The binder covers a patch where the end of a helix runs into a short loop, along with one face of the helix that follows. This surface offers tyrosine rings, exposed backbone and a few charged side chains. It belongs to a Ferrimonas protein annotated as containing a bacteriophage T7-like DNA primase/helicase Gp4 N-terminal domain, and the binder is a nanobody. All structures and effects on binding described here come from computer prediction, not from laboratory measurement.

The target sequence is: MRLQKIKAAANGNWCSIYAHLAIDVPKRGKQGPCPLCGGVDRFHYDDLEGRGTWHCRKCDGQQAGDGFSLVASYYGVSFNGSLELVARAIGMEE

The starting nanobody is: EVQLVESGGGLVQAGGSLRLSCVASGIGANLNFMAWYRQPPGNERDWVATIRGSIILYADSVKGRFTVSRDNAKNTLYLQMNSLEPEDTATYYCWDNSRKIWGQGTLVTVSS

Predicted starting complex, target first:
Amino acid sequence: MRLQKIKAAANGNWCSIYAHLAIDVPKRGKQGPCPLCGGVDRFHYDDLEGRGTWHCRKCDGQQAGDGFSLVASYYGVSFNGSLELVARAIGMEE
Amino acid sequence: EVQLVESGGGLVQAGGSLRLSCVASGIGANLNFMAWYRQPPGNERDWVATIRGSIILYADSVKGRFTVSRDNAKNTLYLQMNSLEPEDTATYYCWDNSRKIWGQGTLVTVSS
């Protein structure tokens, strides 16, 4: 229930969510520096279906995912932790 | 190469306090990007707190009761746990995010 509400509220808002969480991503559809590994022109934020999707050609670990996965990797948190951080960014704190 | 050893766990009554330690040792050990996780009996390991540089983040369930700190001279990460509740019962693990290594864990049991 809460998961689905957070996912729905986050959908289409990932540029703002990343900004609130201080995760610096390139402009949507452009390649640029990876916020996870620091690689130049290796990271792409394409936001497929409003899900905040991303890809990095050079990361040793996870190389692609949705917005929750980027948040989780950036702060070293679990999926539940990423849910909590995203909820804070969109004003859905409990 | 790098090893993490947690300590300070034990049995404590609800409302009590404990301080956990995580000592990082080995060549290249540092505390720049660390986390505390916990695994309640019969459940998945889940996030408690992260320290990344000067940024400290806490899970909602522990915010205001738990405090992370570190002593870089001793390569030791701390978790101060106050106002403990039975729901805090878990094995607590130190996580080095940069090196992707876990400690062995220290058991905390909070009785009612």

Residues are numbered sequentially along each chain, not by an antibody scheme. At the start, the binder's F33, T50, R52 and L57 gather around the target's Y74 and Y75. Its framework residues Y37, D46 and W47 meet the target from G76 to G81, while its Y58 and D60 reach the helix bearing E84 and R88. Each candidate carries a replacement made on the template, meaning the best design so far.

Our calculations indicate that A35->R strongly disfavors complex formation. The binder's A35, in CDR1, only grazes the target's G76, and with arginine there the model finds no reliable pose. A long, charged side chain probably has too little room so close to the target's loop.

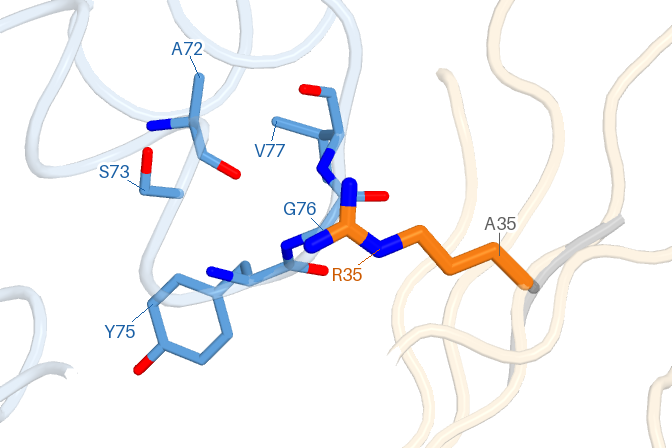
A35->R laid onto the template's pose near target A72, S73, Y75, G76 and V77, with the old side chain gray, the new one orange and the target blue. Each close-up shows one of several predicted models, with close polar atoms joined by dashes; the text counts only contacts that most of the models share.

With Y58->F, the binder's hold is predicted to tighten, and this candidate becomes the template. Position 58, in CDR2, hydrogen bonds to the target's R88 through its backbone both before and after. The tyrosine hydroxyl appears dispensable, though the contacts do not show why removing it helps.

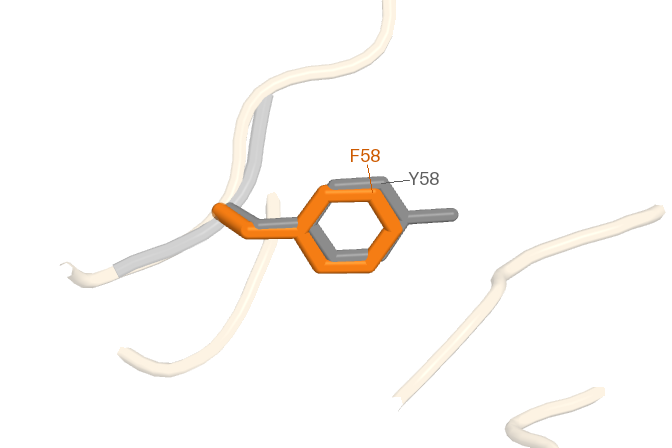
Y58->F, with no target residue close enough to be drawn.

F58->D makes for a better binder in the model and is carried forward. The backbone bond to the target's R88 persists without any ring. A negative charge may suit the neighborhood of that arginine, but no new salt bridge appears, so the gain remains unexplained.

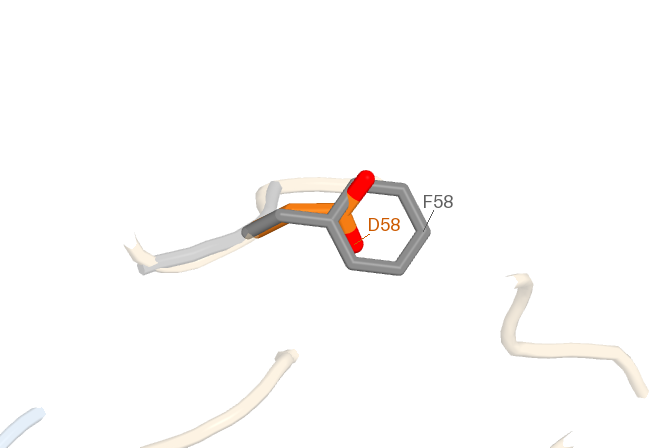
F58->D, with no target residue near enough to appear.

Once R52->Y is made, the binder is expected to grip far more loosely than the template does. R52, in CDR2, lies against the target's Y74 and hydrogen bonds to its backbone. The tyrosine version has no dependable pose, suggesting that a stiff, neutral ring cannot stand in for a flexible, positive side chain.

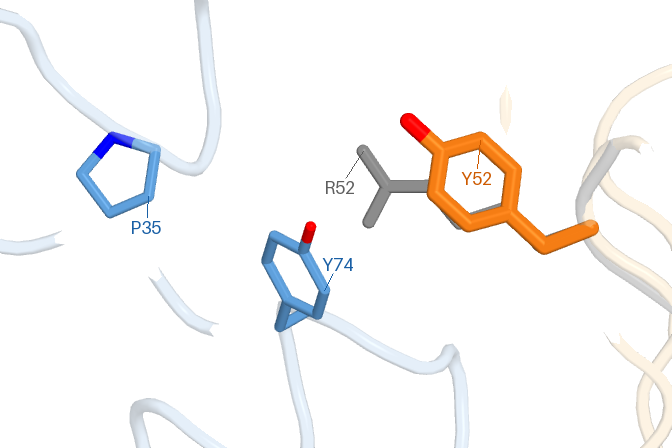
R52->Y laid onto the template's pose beside target P35 and Y74.

The F33->N candidate is a better predicted binder and takes over as the template. In CDR1, F33 rests against the target's Y74, Y75 and G76, whereas asparagine hydrogen bonds to the backbone of Y74. The binder's Y37 gains packing against G76, and its T50 and R52 against Y75, although its D46 loses a bond to the target's N80. The smaller, polar residue seems to satisfy exposed backbone while letting its neighbors settle closer.

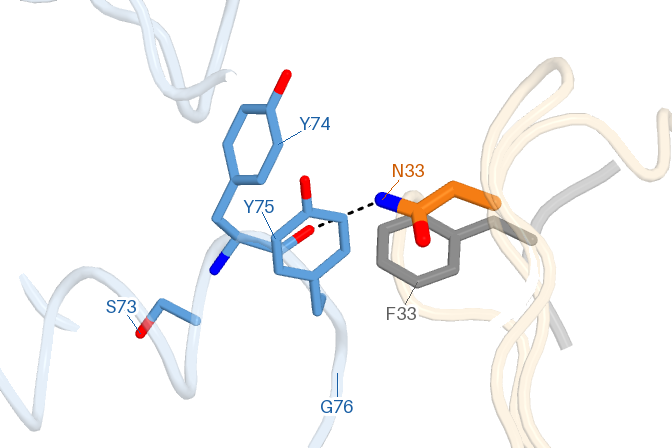
F33->N with target S73, Y74, Y75 and G76.

The computed verdict on A59->M is essentially unchanged binding, so the template stays. Either side chain at this CDR2 position only brushes the target's E84 and R88, so the extra length finds little to hold. Elsewhere, the binder's D46 regains its bond to N80, and its I55 loses contact with the target's Y75.

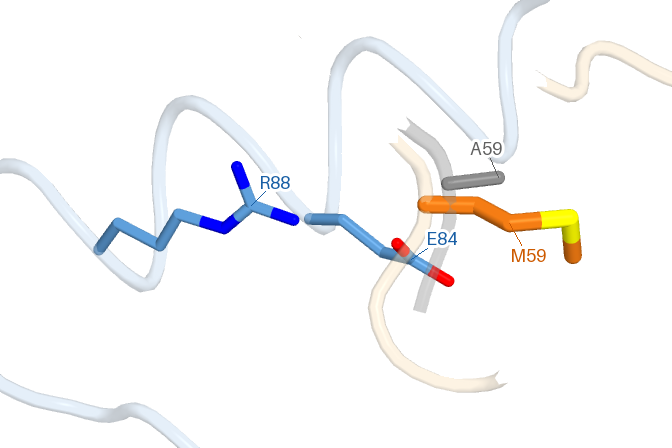
A59->M near target E84 and R88.

The calculations find L57->Y about neutral toward complex formation, and it is not kept. Like leucine, tyrosine at this CDR2 position packs against the target's Y75 and L85, which suggests that either can supply the nonpolar surface needed. The binder's D46 loses its bond to the target's S78 at no evident net cost.

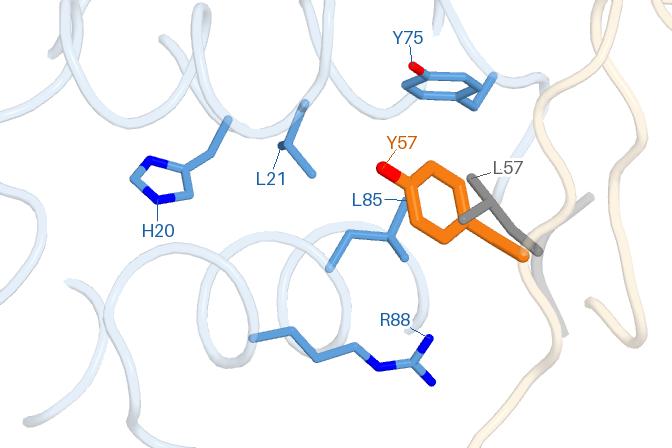
L57->Y among target H20, L21, Y75, L85 and R88.

With N97->D present, the modelled hold loosens greatly. In the template, N97 of CDR3 hydrogen bonds to the backbone of the target's S73 and Y74 and sits against G76. Aspartate is almost the same shape, yet yields no convincing pose. The backbone at a helix end typically presents carbonyl oxygens, so trading an amide that donates hydrogen bonds for a negative carboxylate probably turns attraction into repulsion.

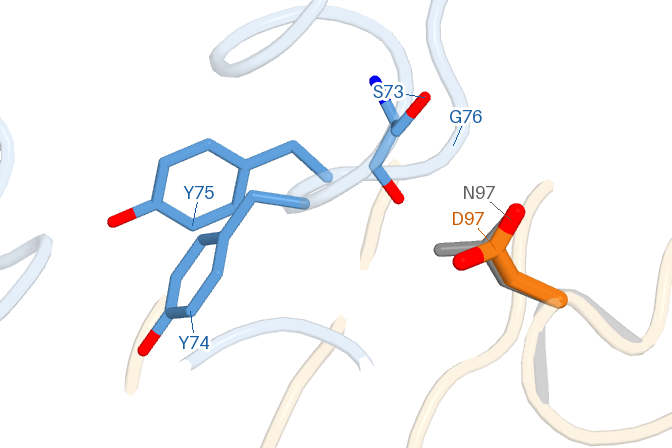
N97->D laid onto the template's pose at target S73, Y74, Y75 and G76.

R52->G makes for a far worse predicted binder. In this template, R52 hydrogen bonds to both the backbone and the side chain of the target's Y74 and packs against Y74 and Y75. Glycine has no side chain to do any of this, and the model cannot place the binder with confidence.

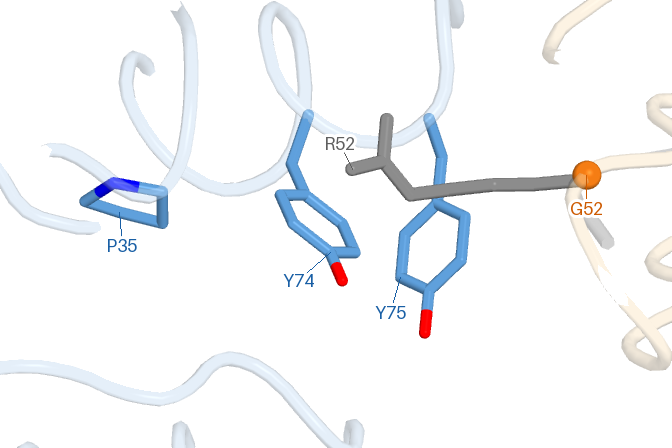
R52->G laid onto the template's pose near target P35, Y74 and Y75.

After T50->F, the binder is expected to grip much more weakly. T50, in CDR2, tucks against the target's Y75 and hydrogen bonds to its backbone. Phenylalanine lacks the hydroxyl and adds a large ring. Either change could explain why no trustworthy pose emerges.

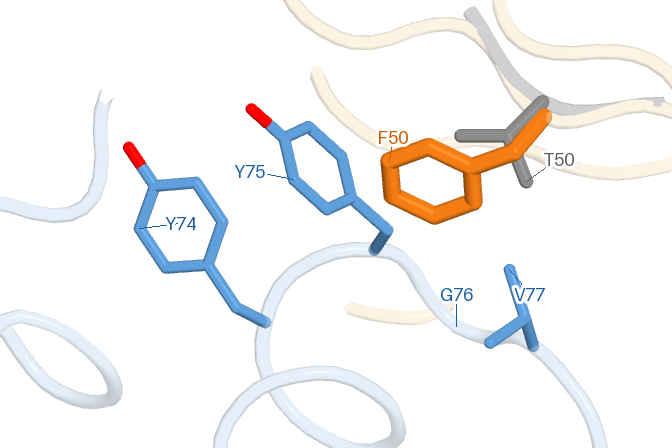
T50->F laid onto the template's pose by target Y74, Y75, G76 and V77.

The R52->I candidate is computed to bind far worse than the template, and it has no settled pose. Isoleucine offers nonpolar surface, but it is short, branched and uncharged. Greasiness alone apparently cannot replace what arginine brings to the target's Y74 and Y75.

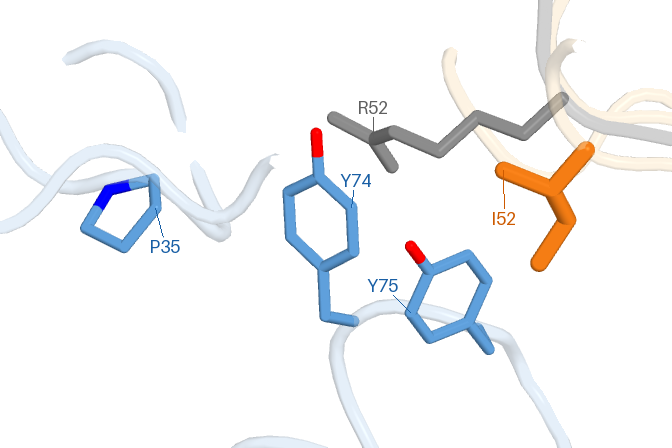
R52->I with target P35, Y74 and Y75.

For L57->F, the predicted verdict is roughly unchanged binding, and leucine stays. Phenylalanine keeps the packing against the target's Y75 and L85, while the binder's I55 slips off Y75. As with tyrosine, a ring fits here without offering an advantage.

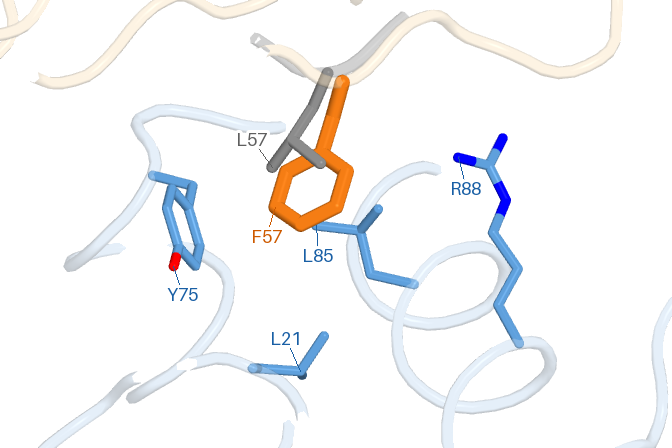
L57->F among target L21, Y75, L85 and R88.

Our calculations show T50->I heavily disfavoring the complex. Isoleucine still packs against the target's Y75 but cannot hydrogen bond to its backbone. The binder's N33 also loses its bond to Y74, and its I55 leaves Y75, while new contact between its W47 and the target's E84 does not compensate. Taken with the phenylalanine result, this suggests that position 50 needs a hydroxyl, a small size, or both.

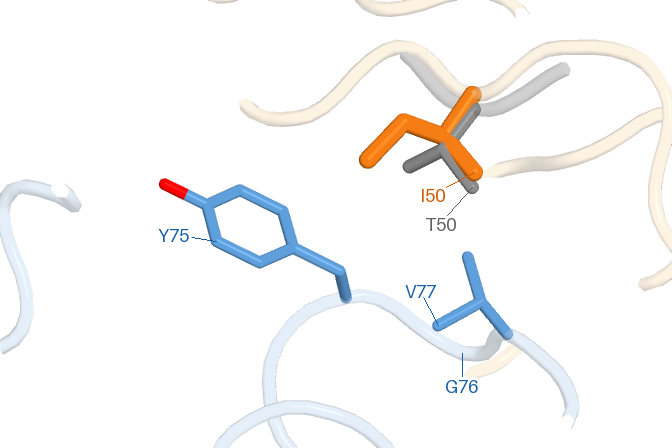
T50->I beside target Y75, G76 and V77.

With R52->K, the predicted hold stays about the same, and arginine is retained. Lysine preserves the packing against the target's Y74 and Y75 but not the hydrogen bonds to Y74, while the binder's D46 recovers its bond to N80. Those bonds to Y74 therefore look less important than what lysine and arginine share: a long, flexible chain with a positive tip, well suited to lying along aromatic rings.

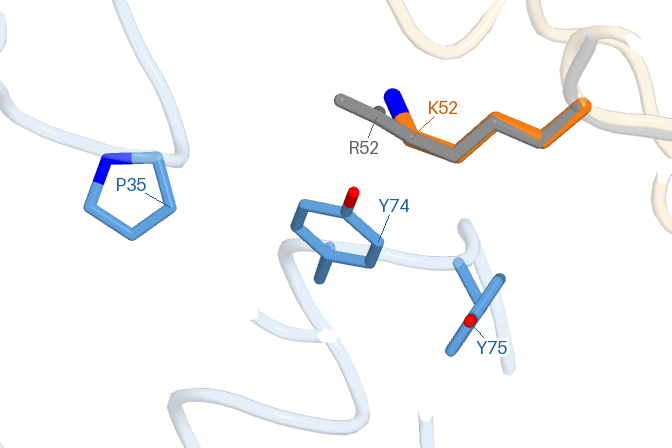
R52->K with target P35, Y74 and Y75.

In the model, R52->S makes for a much poorer binder. Serine gives up the contacts with the target's Y74 and Y75 and only skims A22, and the pose shifts. The binder's W47 picks up the target's L85, its I55 reaches A22, and its D58 forms a salt bridge with R88. However, its N33 loses the bond to Y74, and its Y37 stops packing against G76 and V77. New contacts at the edges apparently cannot repay losses at the center.

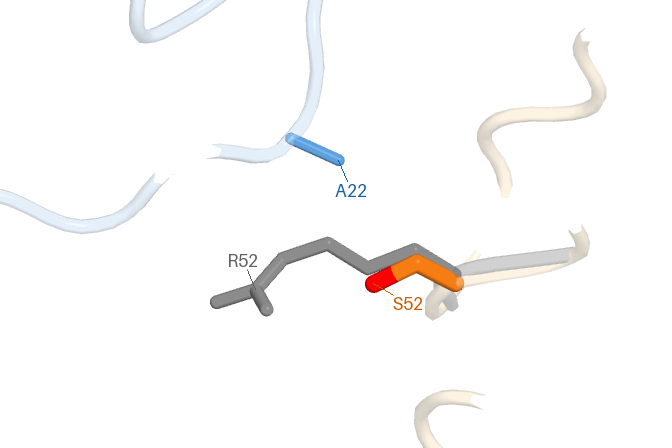
R52->S near target A22, with the old binder laid onto the new pose.

Once N97->L is made, the binder is predicted to grip more loosely than the template does. Leucine packs against the target's Y75 and G76 but forfeits the backbone bonds to S73 and Y74. The binder's N33 and D46 also lose their bonds to Y74 and S78, respectively. The penalty is milder than with aspartate, consistent with both lacking a side-chain donor and only aspartate adding a negative charge.

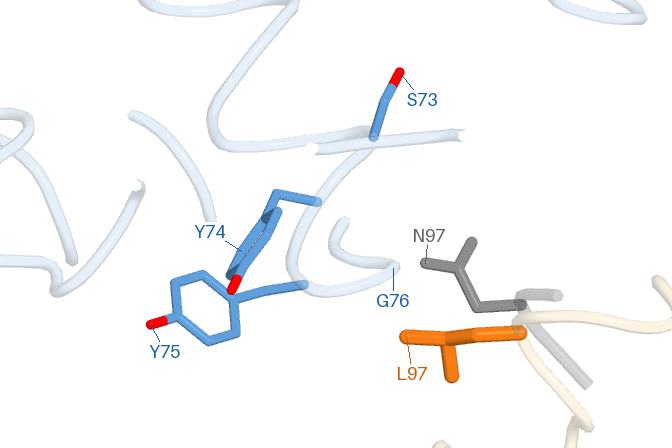
N97->L at target S73, Y74, Y75 and G76.

The D58->P candidate is about as good a predicted binder as the template and is not adopted. The backbone bond to the target's R88 survives, though the binder's D46 lets go of S78 and its I55 of Y75. Since proline has no backbone NH, the bond presumably uses the carbonyl. The tie also argues against negative charge being the reason aspartate does well here.

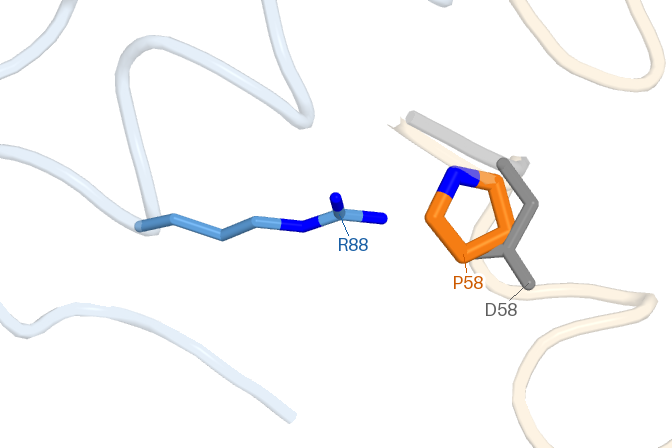
D58->P beside target R88.

The modelled verdict on N32->D is no real change in binding, so the template stands. Neither residue at this CDR1 position makes lasting contact with the target. The same chemical swap that is so costly at the binder's position 97 seems harmless away from the contact surface.

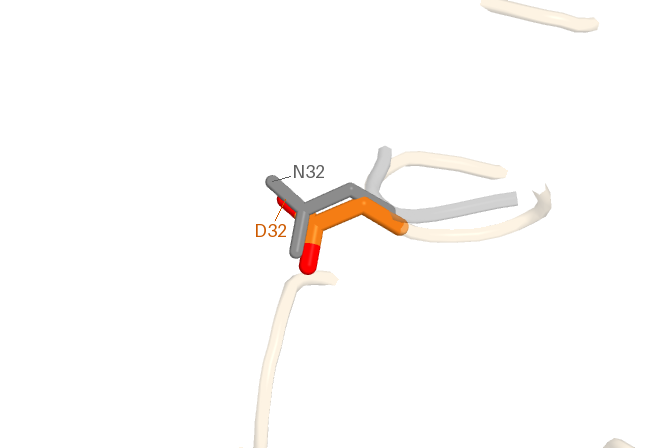
N32->D, with no target residue within drawing range.

The best design overall carries F33->N + Y58->D, the latter reached by way of phenylalanine. It is predicted to bind far better than the starting nanobody, with a confidently modelled interface.

Its sequence is: EVQLVESGGGLVQAGGSLRLSCVASGIGANLNNMAWYRQPPGNERDWVATIRGSIILDADSVKGRFTVSRDNAKNTLYLQMNSLEPEDTATYYCWDNSRKIWGQGTLVTVSS

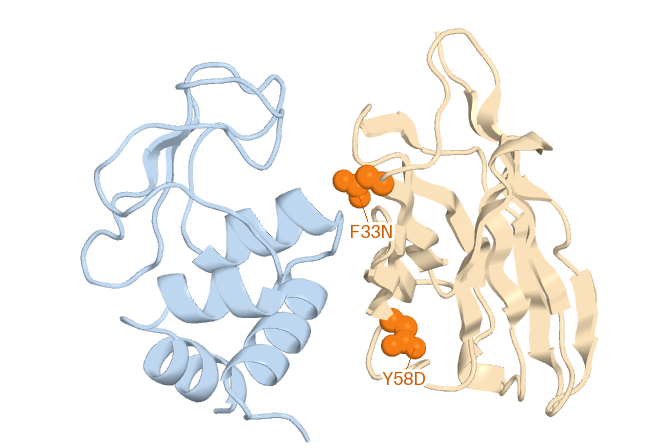
The final complex, with the target pale blue, the binder pale orange and the side chains that differ from the start shown as orange spheres.

The predictions favor a binder built around the target's S73 to G76, where the helix ends. They favor compact, neutral hydrogen-bond donors facing that backbone: asparagine at binder positions 33 and 97, and threonine at 50. Position 52 calls for a long, positive side chain, arginine or lysine, along the target's Y74 and Y75. Leucine, phenylalanine or tyrosine at 57 can cover the target's Y75 and L85. Position 58 contacts the target's R88 through its backbone, and aspartate or proline there fares better than an aromatic ring.

The binder's Y37, D46 and W47 along the target's loop and the start of the next helix, and its D60 salt bridge to R88, complete the modelled interface, although no replacement tests them. The replacements at binder positions 32 and 59 matter little. The predictions argue against arginine at 35, larger nonpolar residues at 50, short or aromatic residues at 52, and leucine or, above all, aspartate at 97.